Student: How does a nanobody grip a surface where acidic side chains sit close to arginines, with a few leucines and prolines alongside? The target is a bacterial DUF2283 domain-containing protein.

Target sequence: METIRATIEWTPEIDRFVLWNDDLAGRAFVPEPFGDVTDNLLLELDEHEQETGRIVGVELAILEFDRWDDLPKLDLLWQLPGQEPLPLDELLRREQRRLRQQVARAASPA

Starting nanobody: EVQLVESGGGVVQPGGSLRLSCVASRITISTITMAWYRQTPGNQRDWLATILSDDYLFYADSVKGRFTVSRDNAKNTVYLQMNSLRPEDTALYYCRDSTGEYWGQGTLVTVSS

Folding the sequences together gives this model.
């Protein structure tokens, strides 16, 4: 089972969450849906626009995501800086809870 | 709510050993990833060791070969066996479940001559 270094990019206004594979930063890719139109594997392309079989990232609407059975079963562990490596589903569930709480706190100003 | 209670810390001489325990409540550890972290004053918590639900093990380079993570699913408990302890291992040690929402109070390890 391979561990990859990962980072998160989240655009809250449109709830676009991307879990990036840092080793493939800047590589060309194509989205491959796995759920709703917002939920994609980002598949690496080579210089001839052919899929290499490597995963550049995972993209989804994290706050509303509920199709856990549709989540791809990848033989990868994703490691955010300074944290433990996690399977994709465990990482996404943790981040969903964290971001939902963050939004809830921001919506309750004094 | 999930509760994690770390124990087994203490004062030990360099080269010594300690075994830490982490008892979990209101979460079943057999189906999730569990991890150990440590923290020194003024710093963020650093990841040390991980055990996946299927018992695959991963370690940070700083502790590989010296520390061993394990678990007892019947007791809902995770362990960290620490051998060949060094002064730089002095820290407050925490376990973490895969939700990552809850930190216990930690258990203090002091390695000092």
């Amino acid at each position: 089972m391979e561990t990859i270094r990962a980072t998160i990019e989240w655009t809250p206004e449109i709830d676009r969450f991307v879990l990036w594979n840092d080793d493939l930063a800047g590589r060309a890719f194509v989205p491959e849906p796995f759920g709703d139109v917002t939920d994609n594997l980002l598949l690496e392309l080579d210089e001839h626009e052919q899929e290499t079989g490597r995963i550049v990232g995972v993209e989804l609407a994290i706050l509303e995501f509920d199709r856990w059975d549709d989540l791809p079963k990848l033989d990868l562990l994703w490691q955010l800086p300074g944290q433990e490596p996690l399977p994709l589903d465990e990482l996404l569930r943790r981040e969903q809870r964290r971001l939902r709480q963050q939004v809830a706190r921001a919506a309750s100003p004094a | 709510e999930v509760q994690l209670v770390e124990s087994g810390g203490g004062v030990v001489q360099p080269g010594g050993s300690l075994r830490l325990s982490c008892v979990a409540s209101r979460i079943t550890i057999s189906t999730i990833t569990m991890a150990w972290y440590r923290q020194t004053p003024g710093n963020q918590r650093d990841w040390l060791a991980t055990i996946l639900s299927d018992d695959y093990l991963f370690y940070a380079d700083s502790v590989k070969g010296r520390f061993t993570v394990s678990r007892d699913n019947a007791k809902n408990t995770v362990y960290l066996q620490m051998n060949s302890l060094r002064p730089e291992d002095t820290a407050l040690y925490y376990c973490r479940d895969s939700t990552g929402e809850y930190w216990g109070q930690g258990t203090l390890v002091t390695v000092s001559s």

Tutor: It has to find partners for both kinds of charge while covering the nonpolar groups. On the target, a loop carries Q83, E84, P85 and L86, a strand supplies L77, and a helix presents E90, R94, R97 and R98. At the start, binder Y37 and R96 engage E84, T33 and S98 hydrogen-bond to E90, and W47 and F58 lie against P85.

Every structure and outcome here is computed rather than measured. Numbering runs sequentially along each chain, without an antibody scheme.

Student: The starting nanobody is our working design, then. What happens with F58W and S98T together?

Tutor: The variant ranks much lower. Binder F58, in CDR2, rests against target L77 and P85, while S98, in CDR3, hydrogen-bonds to E90 and, through a backbone contact, to R94. Both replacements add bulk, so crowding is plausible, but the variant has no reliable modelled pose and neither can be singled out.

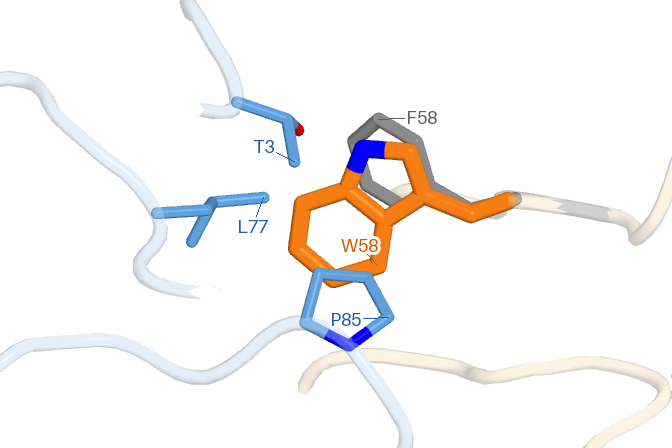
F58W laid onto the earlier pose near target T3, L77 and P85, with the old side chain gray, the new one orange and target residues blue. Only one of the repeated predictions is pictured each time, with dashes for its possible hydrogen bonds; the text follows the consensus of the predictions, so the two can differ.

Student: How about A35N with T50K?

Tutor: That pair is predicted to be strongly deleterious. Binder A35 in CDR1 and T50 in CDR2 both touch target E84, and the variant cannot be placed with confidence. Lysine might seem a natural partner for glutamate, but E84 already has Y37 and R96, and there may be little room for larger neighbors.

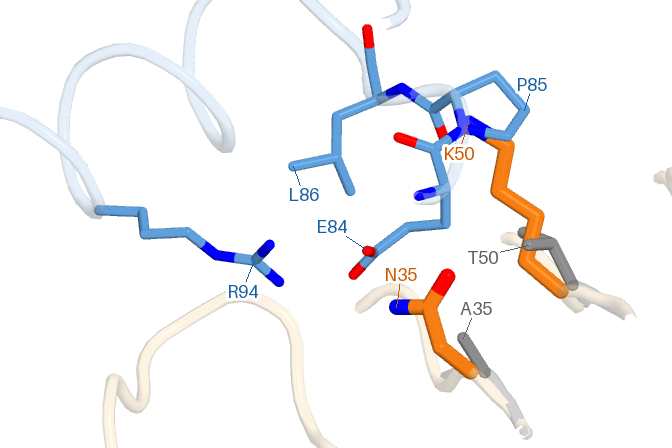
T50K and A35N laid onto the earlier pose, with target E84, P85, L86 and R94.

Student: And G100D, in CDR3?

Tutor: It ranks far lower, with no dependable pose. Binder G100 only grazes target R94, so lost contacts explain little. Glycine permits backbone shapes that other residues resist, and the loop may need that freedom more than a charge near the arginines.

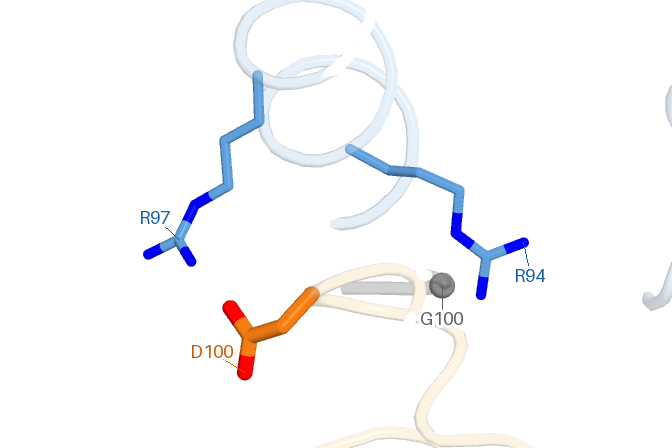
G100D laid onto the earlier pose, beside target R94 and R97.

Student: What does S98Q do on its own?

Tutor: The variant is predicted to bind much more weakly. Serine's bonds to target E90 and R94 give way to an uncertain arrangement. Glutamine can also donate hydrogen bonds, but it reaches farther, so I infer that this position needs a short side chain.

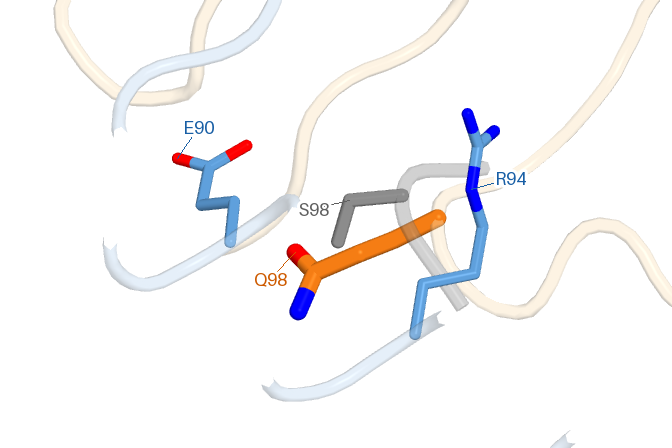
S98Q, shown with target E90 and R94.

Student: What about F58L?

Tutor: It ranks higher and becomes the working design. Leucine covers target L77 and P85, as phenylalanine does. Elsewhere, binder Y56 gains contact with target M1, and T50 eases away from E84. This nonpolar patch evidently needs no aromatic ring, and the smaller side chain may let the surfaces settle together better.

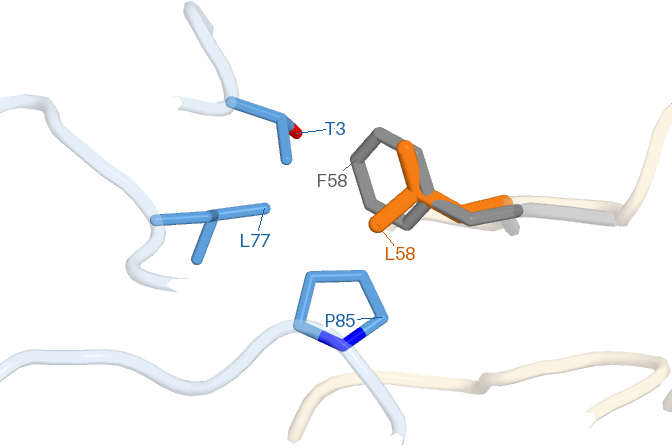
F58L, shown with target T3, L77 and P85.

Student: How does it fare with S30G and E101D added?

Tutor: The pair is predicted to be beneficial, and both carry forward. Binder position 30, in CDR1, has no lasting target contact either way. In CDR3, E101 forms a salt bridge with target R97 and a hydrogen bond with target Q101; the shorter D101 instead lies against R94 and R98, forming a salt bridge with R98.

Binder W47 also gains a backbone hydrogen bond to target G82, S53 bonds to E90, and S98 switches to E84. The T33 and D97 backbone bonds and the Y56 contact are lost. The aspartate is the likelier cause, though this pair alone cannot establish that.

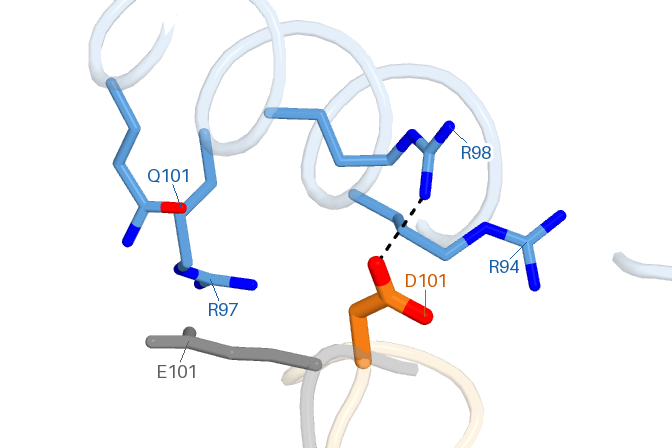
E101D, shown with target R94, R97, R98 and Q101.

Student: What is the result of L58M with S98D?

Tutor: A much lower rank. Binder L58 covers target L77 and P85, and S98 now hydrogen-bonds to E84, but the new contacts cannot be read reliably. Aspartate would put negative charge beside that glutamate, a plausible penalty, although the methionine may contribute too.

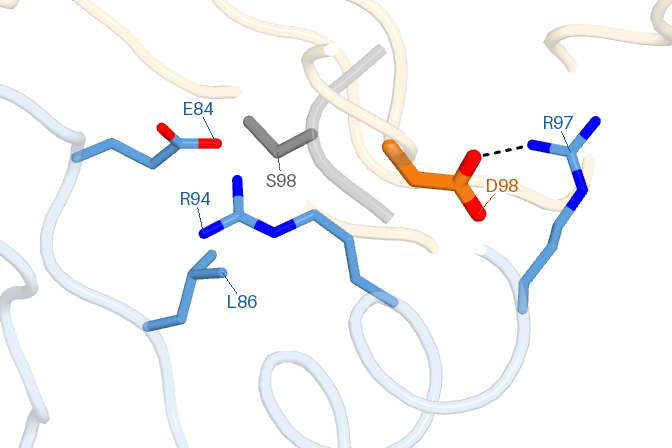
S98D, shown with target E84, L86, R94 and R97.

Student: And S53N with T99L?

Tutor: This variant ranks lower. Binder S53, in CDR2, and T99, in CDR3, both hydrogen-bond to target E90. N53 finds no consistent partner, while L99 rests against R97 without threonine's backbone bond to it. The W47–G82 and S98–E84 bonds also go, despite new contacts with target M1 and a restored T33 backbone bond. Either replacement could be responsible.

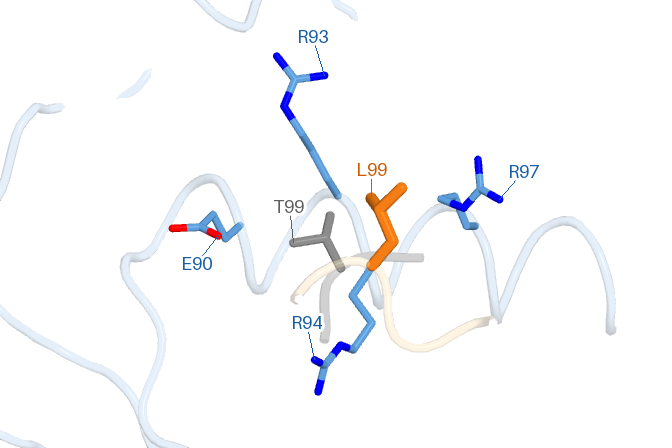
T99L, shown with target E90, R93, R94 and R97.

Student: What does an aromatic ring do, in D101F?

Tutor: It is predicted to weaken binding sharply. Phenylalanine lies against target R94, R97 and R98, but cannot form aspartate's salt bridge. The W47–G82, S53–E90 and S98–E84 bonds disappear as several earlier contacts return. Covering the arginines seems a poor substitute for a compact acid among them.

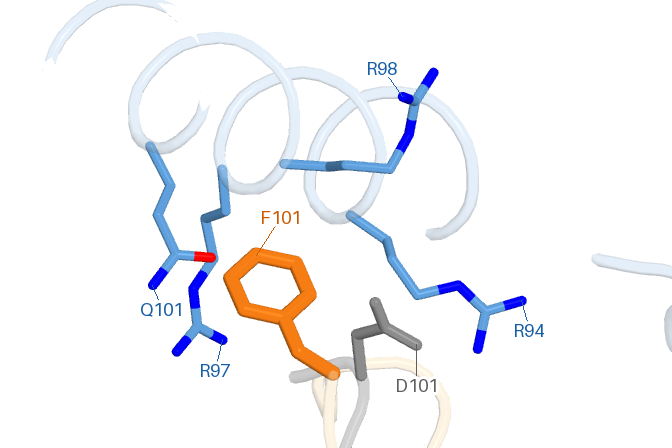
D101F, shown with target R94, R97, R98 and Q101.

Student: What about T50L together with R96L?

Tutor: The variant falls far down the ranking, and its placement is uncertain. Binder T50 only brushes target E84, but R96, in CDR3, forms a salt bridge with it and hydrogen-bonds to Q83. Leucine can do neither. That loss may outweigh relief from the like charges of target R94 and R98, though L50 could also crowd the site.

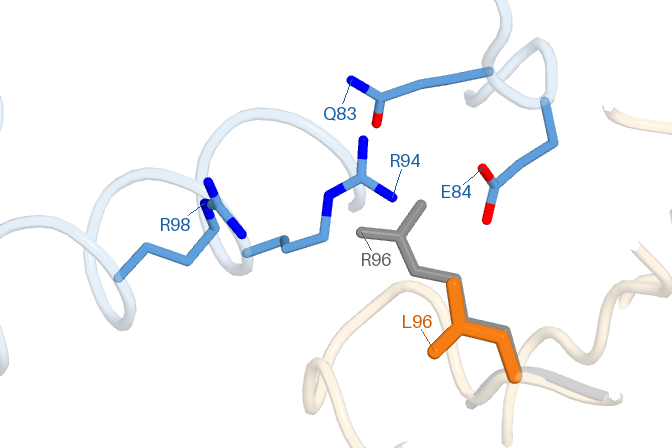
R96L laid onto the earlier pose, with target Q83, E84, R94 and R98.

Student: How does S98E turn out?

Tutor: It is predicted to be highly deleterious, again without a trustworthy pose. Binder S98 offers a small hydroxyl to target E84, whereas glutamate brings extra length and a like charge. Since neutral glutamine also fares badly here, charge is probably not the whole explanation.

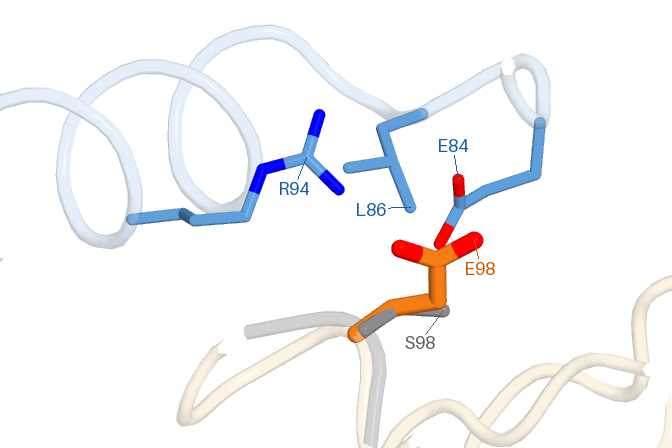
S98E laid onto the earlier pose, with target E84, L86 and R94.

Student: And D101E, with G30 still in place?

Tutor: That ranks much lower. Glutamate forms a salt bridge with target R97 in place of aspartate's contacts with R94 and R98. Binder R96 also loses its contact with R94, and S98 lets go of E84. The charge is unchanged, so reach appears to matter. This isolates position 101 and supports crediting aspartate for the earlier gain.

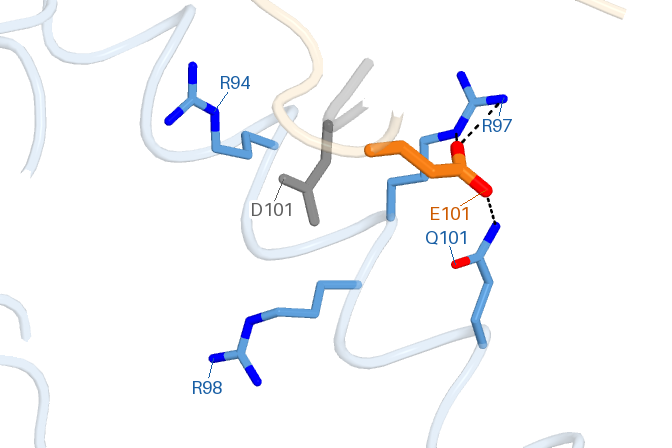
D101E, shown with target R94, R97, R98 and Q101.

Student: What happens with A35L?

Tutor: Predicted binding is far weaker. Binder A35 sets just a methyl group against target E84, and with leucine the model finds no convincing arrangement. Together with the variant containing asparagine here, this suggests a tight space beside the glutamate.

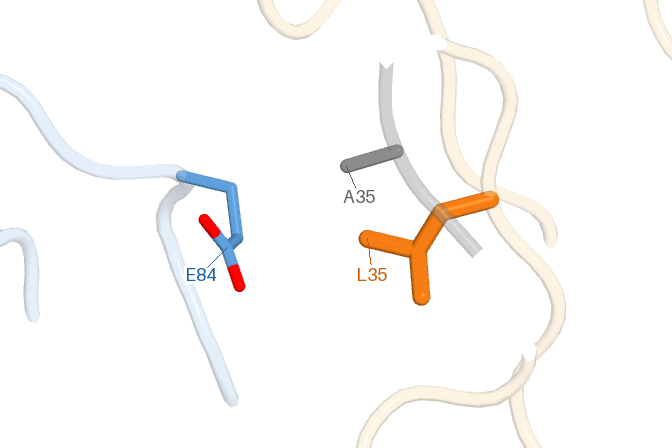
A35L, shown with target E84.

Student: How about L52I and R96Y?

Tutor: Together they rank much lower. In CDR2, binder L52 skims target L77 and the nearby loop, and isoleucine sits more firmly against L77. Y96 touches E84 and hydrogen-bonds to R94 and R98, but gives up the E84 salt bridge and the Q83 bond. The S53–E90 and S98–R94 bonds go too, while Y56 regains M1. I suspect the lost salt bridge, although neither replacement is tested alone.

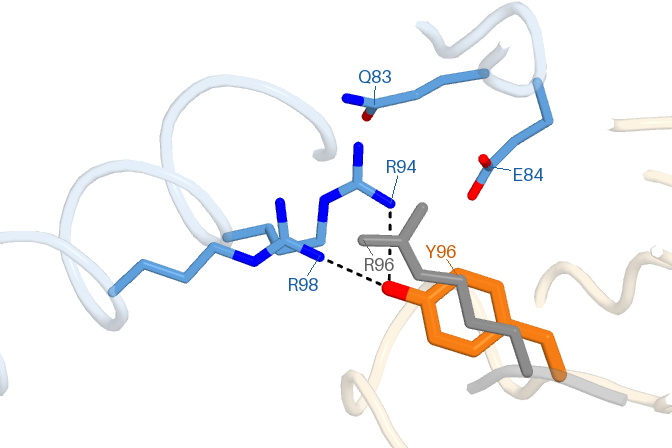
R96Y, shown with target Q83, E84, R94 and R98.

Student: What does T99V do?

Tutor: The variant is predicted to bind more tightly and becomes the working design. Binder T99's hydrogen bond to target E90 and backbone bond to R97 give way to valine resting against E90. The contacts alone do not explain the gain. Valine keeps threonine's compact, branched shape, unlike leucine, and the hydroxyl may be dispensable because T33 and S53 also serve E90.

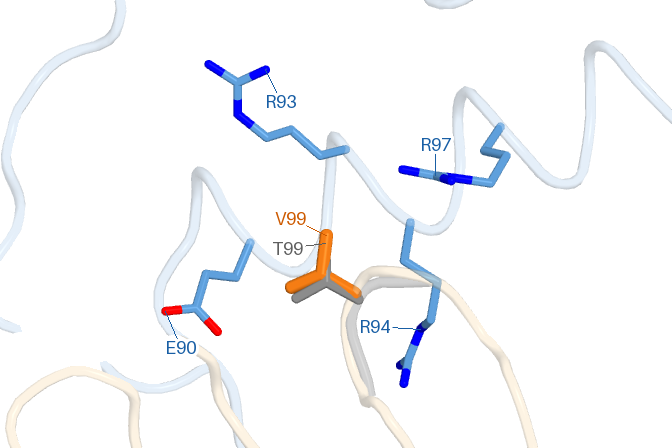
T99V, shown with target E90, R93, R94 and R97.

Student: And S53K?

Tutor: It ranks far lower. Binder S53 hydrogen-bonds to target E90, while lysine makes no stable contact despite its opposite charge. S98 shifts from E84 to E90 and L86, and T33 regains its backbone bond. Asparagine also fails to hold E90 from here, so serine's short reach seems to suit the position.

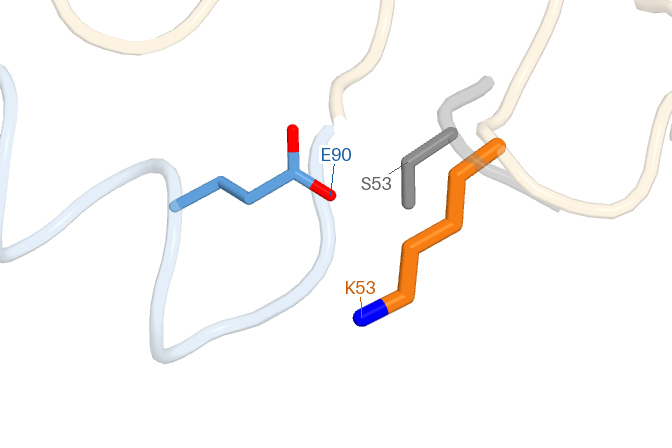
S53K, shown with target E90.

Student: Which design comes out best overall?

Tutor: The one carrying S30G, F58L, T99V and E101D. It ranks far above the start and has a confidently predicted interface, though whether it really binds is unknown.

Final sequence: EVQLVESGGGVVQPGGSLRLSCVASRITIGTITMAWYRQTPGNQRDWLATILSDDYLLYADSVKGRFTVSRDNAKNTVYLQMNSLRPEDTALYYCRDSVGDYWGQGTLVTVSS

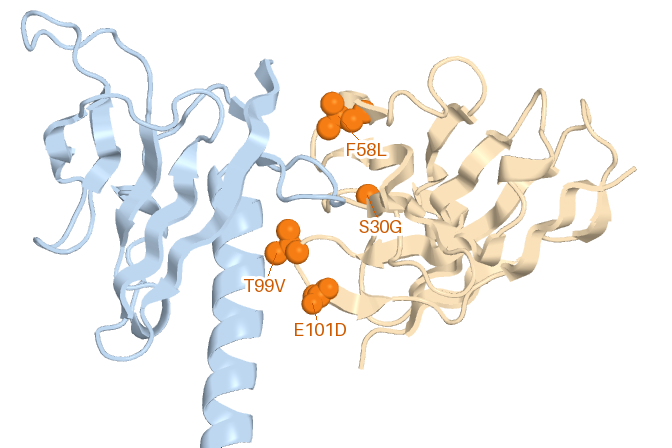
The whole final complex, with the target pale blue, the binder pale orange and side chains that differ from the start as orange spheres.

Student: So what does this target want from a binder?

Tutor: The predictions favor a close polar fit around target E84, with binder R96 supplying a salt bridge, Y37 and S98 hydrogen bonds, and A35 staying small. Beside them, W47 covers the target loop and bonds to the G82 backbone. Target E90 suits short hydroxyl side chains at binder 33 and 53, with a compact valine at 99. Target L77 and P85 suit leucine at 58, with L52 also touching L77.

Near the arginines, the predictions favor glycine at 100 and aspartate at 101. In the final model, that aspartate rests against R94 without a clear R98 salt bridge, so its fit may matter as much as its charge. They disfavor larger side chains at 35, 53 and 98, glutamate or phenylalanine at 101, and probably the loss of R96. A charge added simply because its opposite lies nearby is no safe bet on this surface.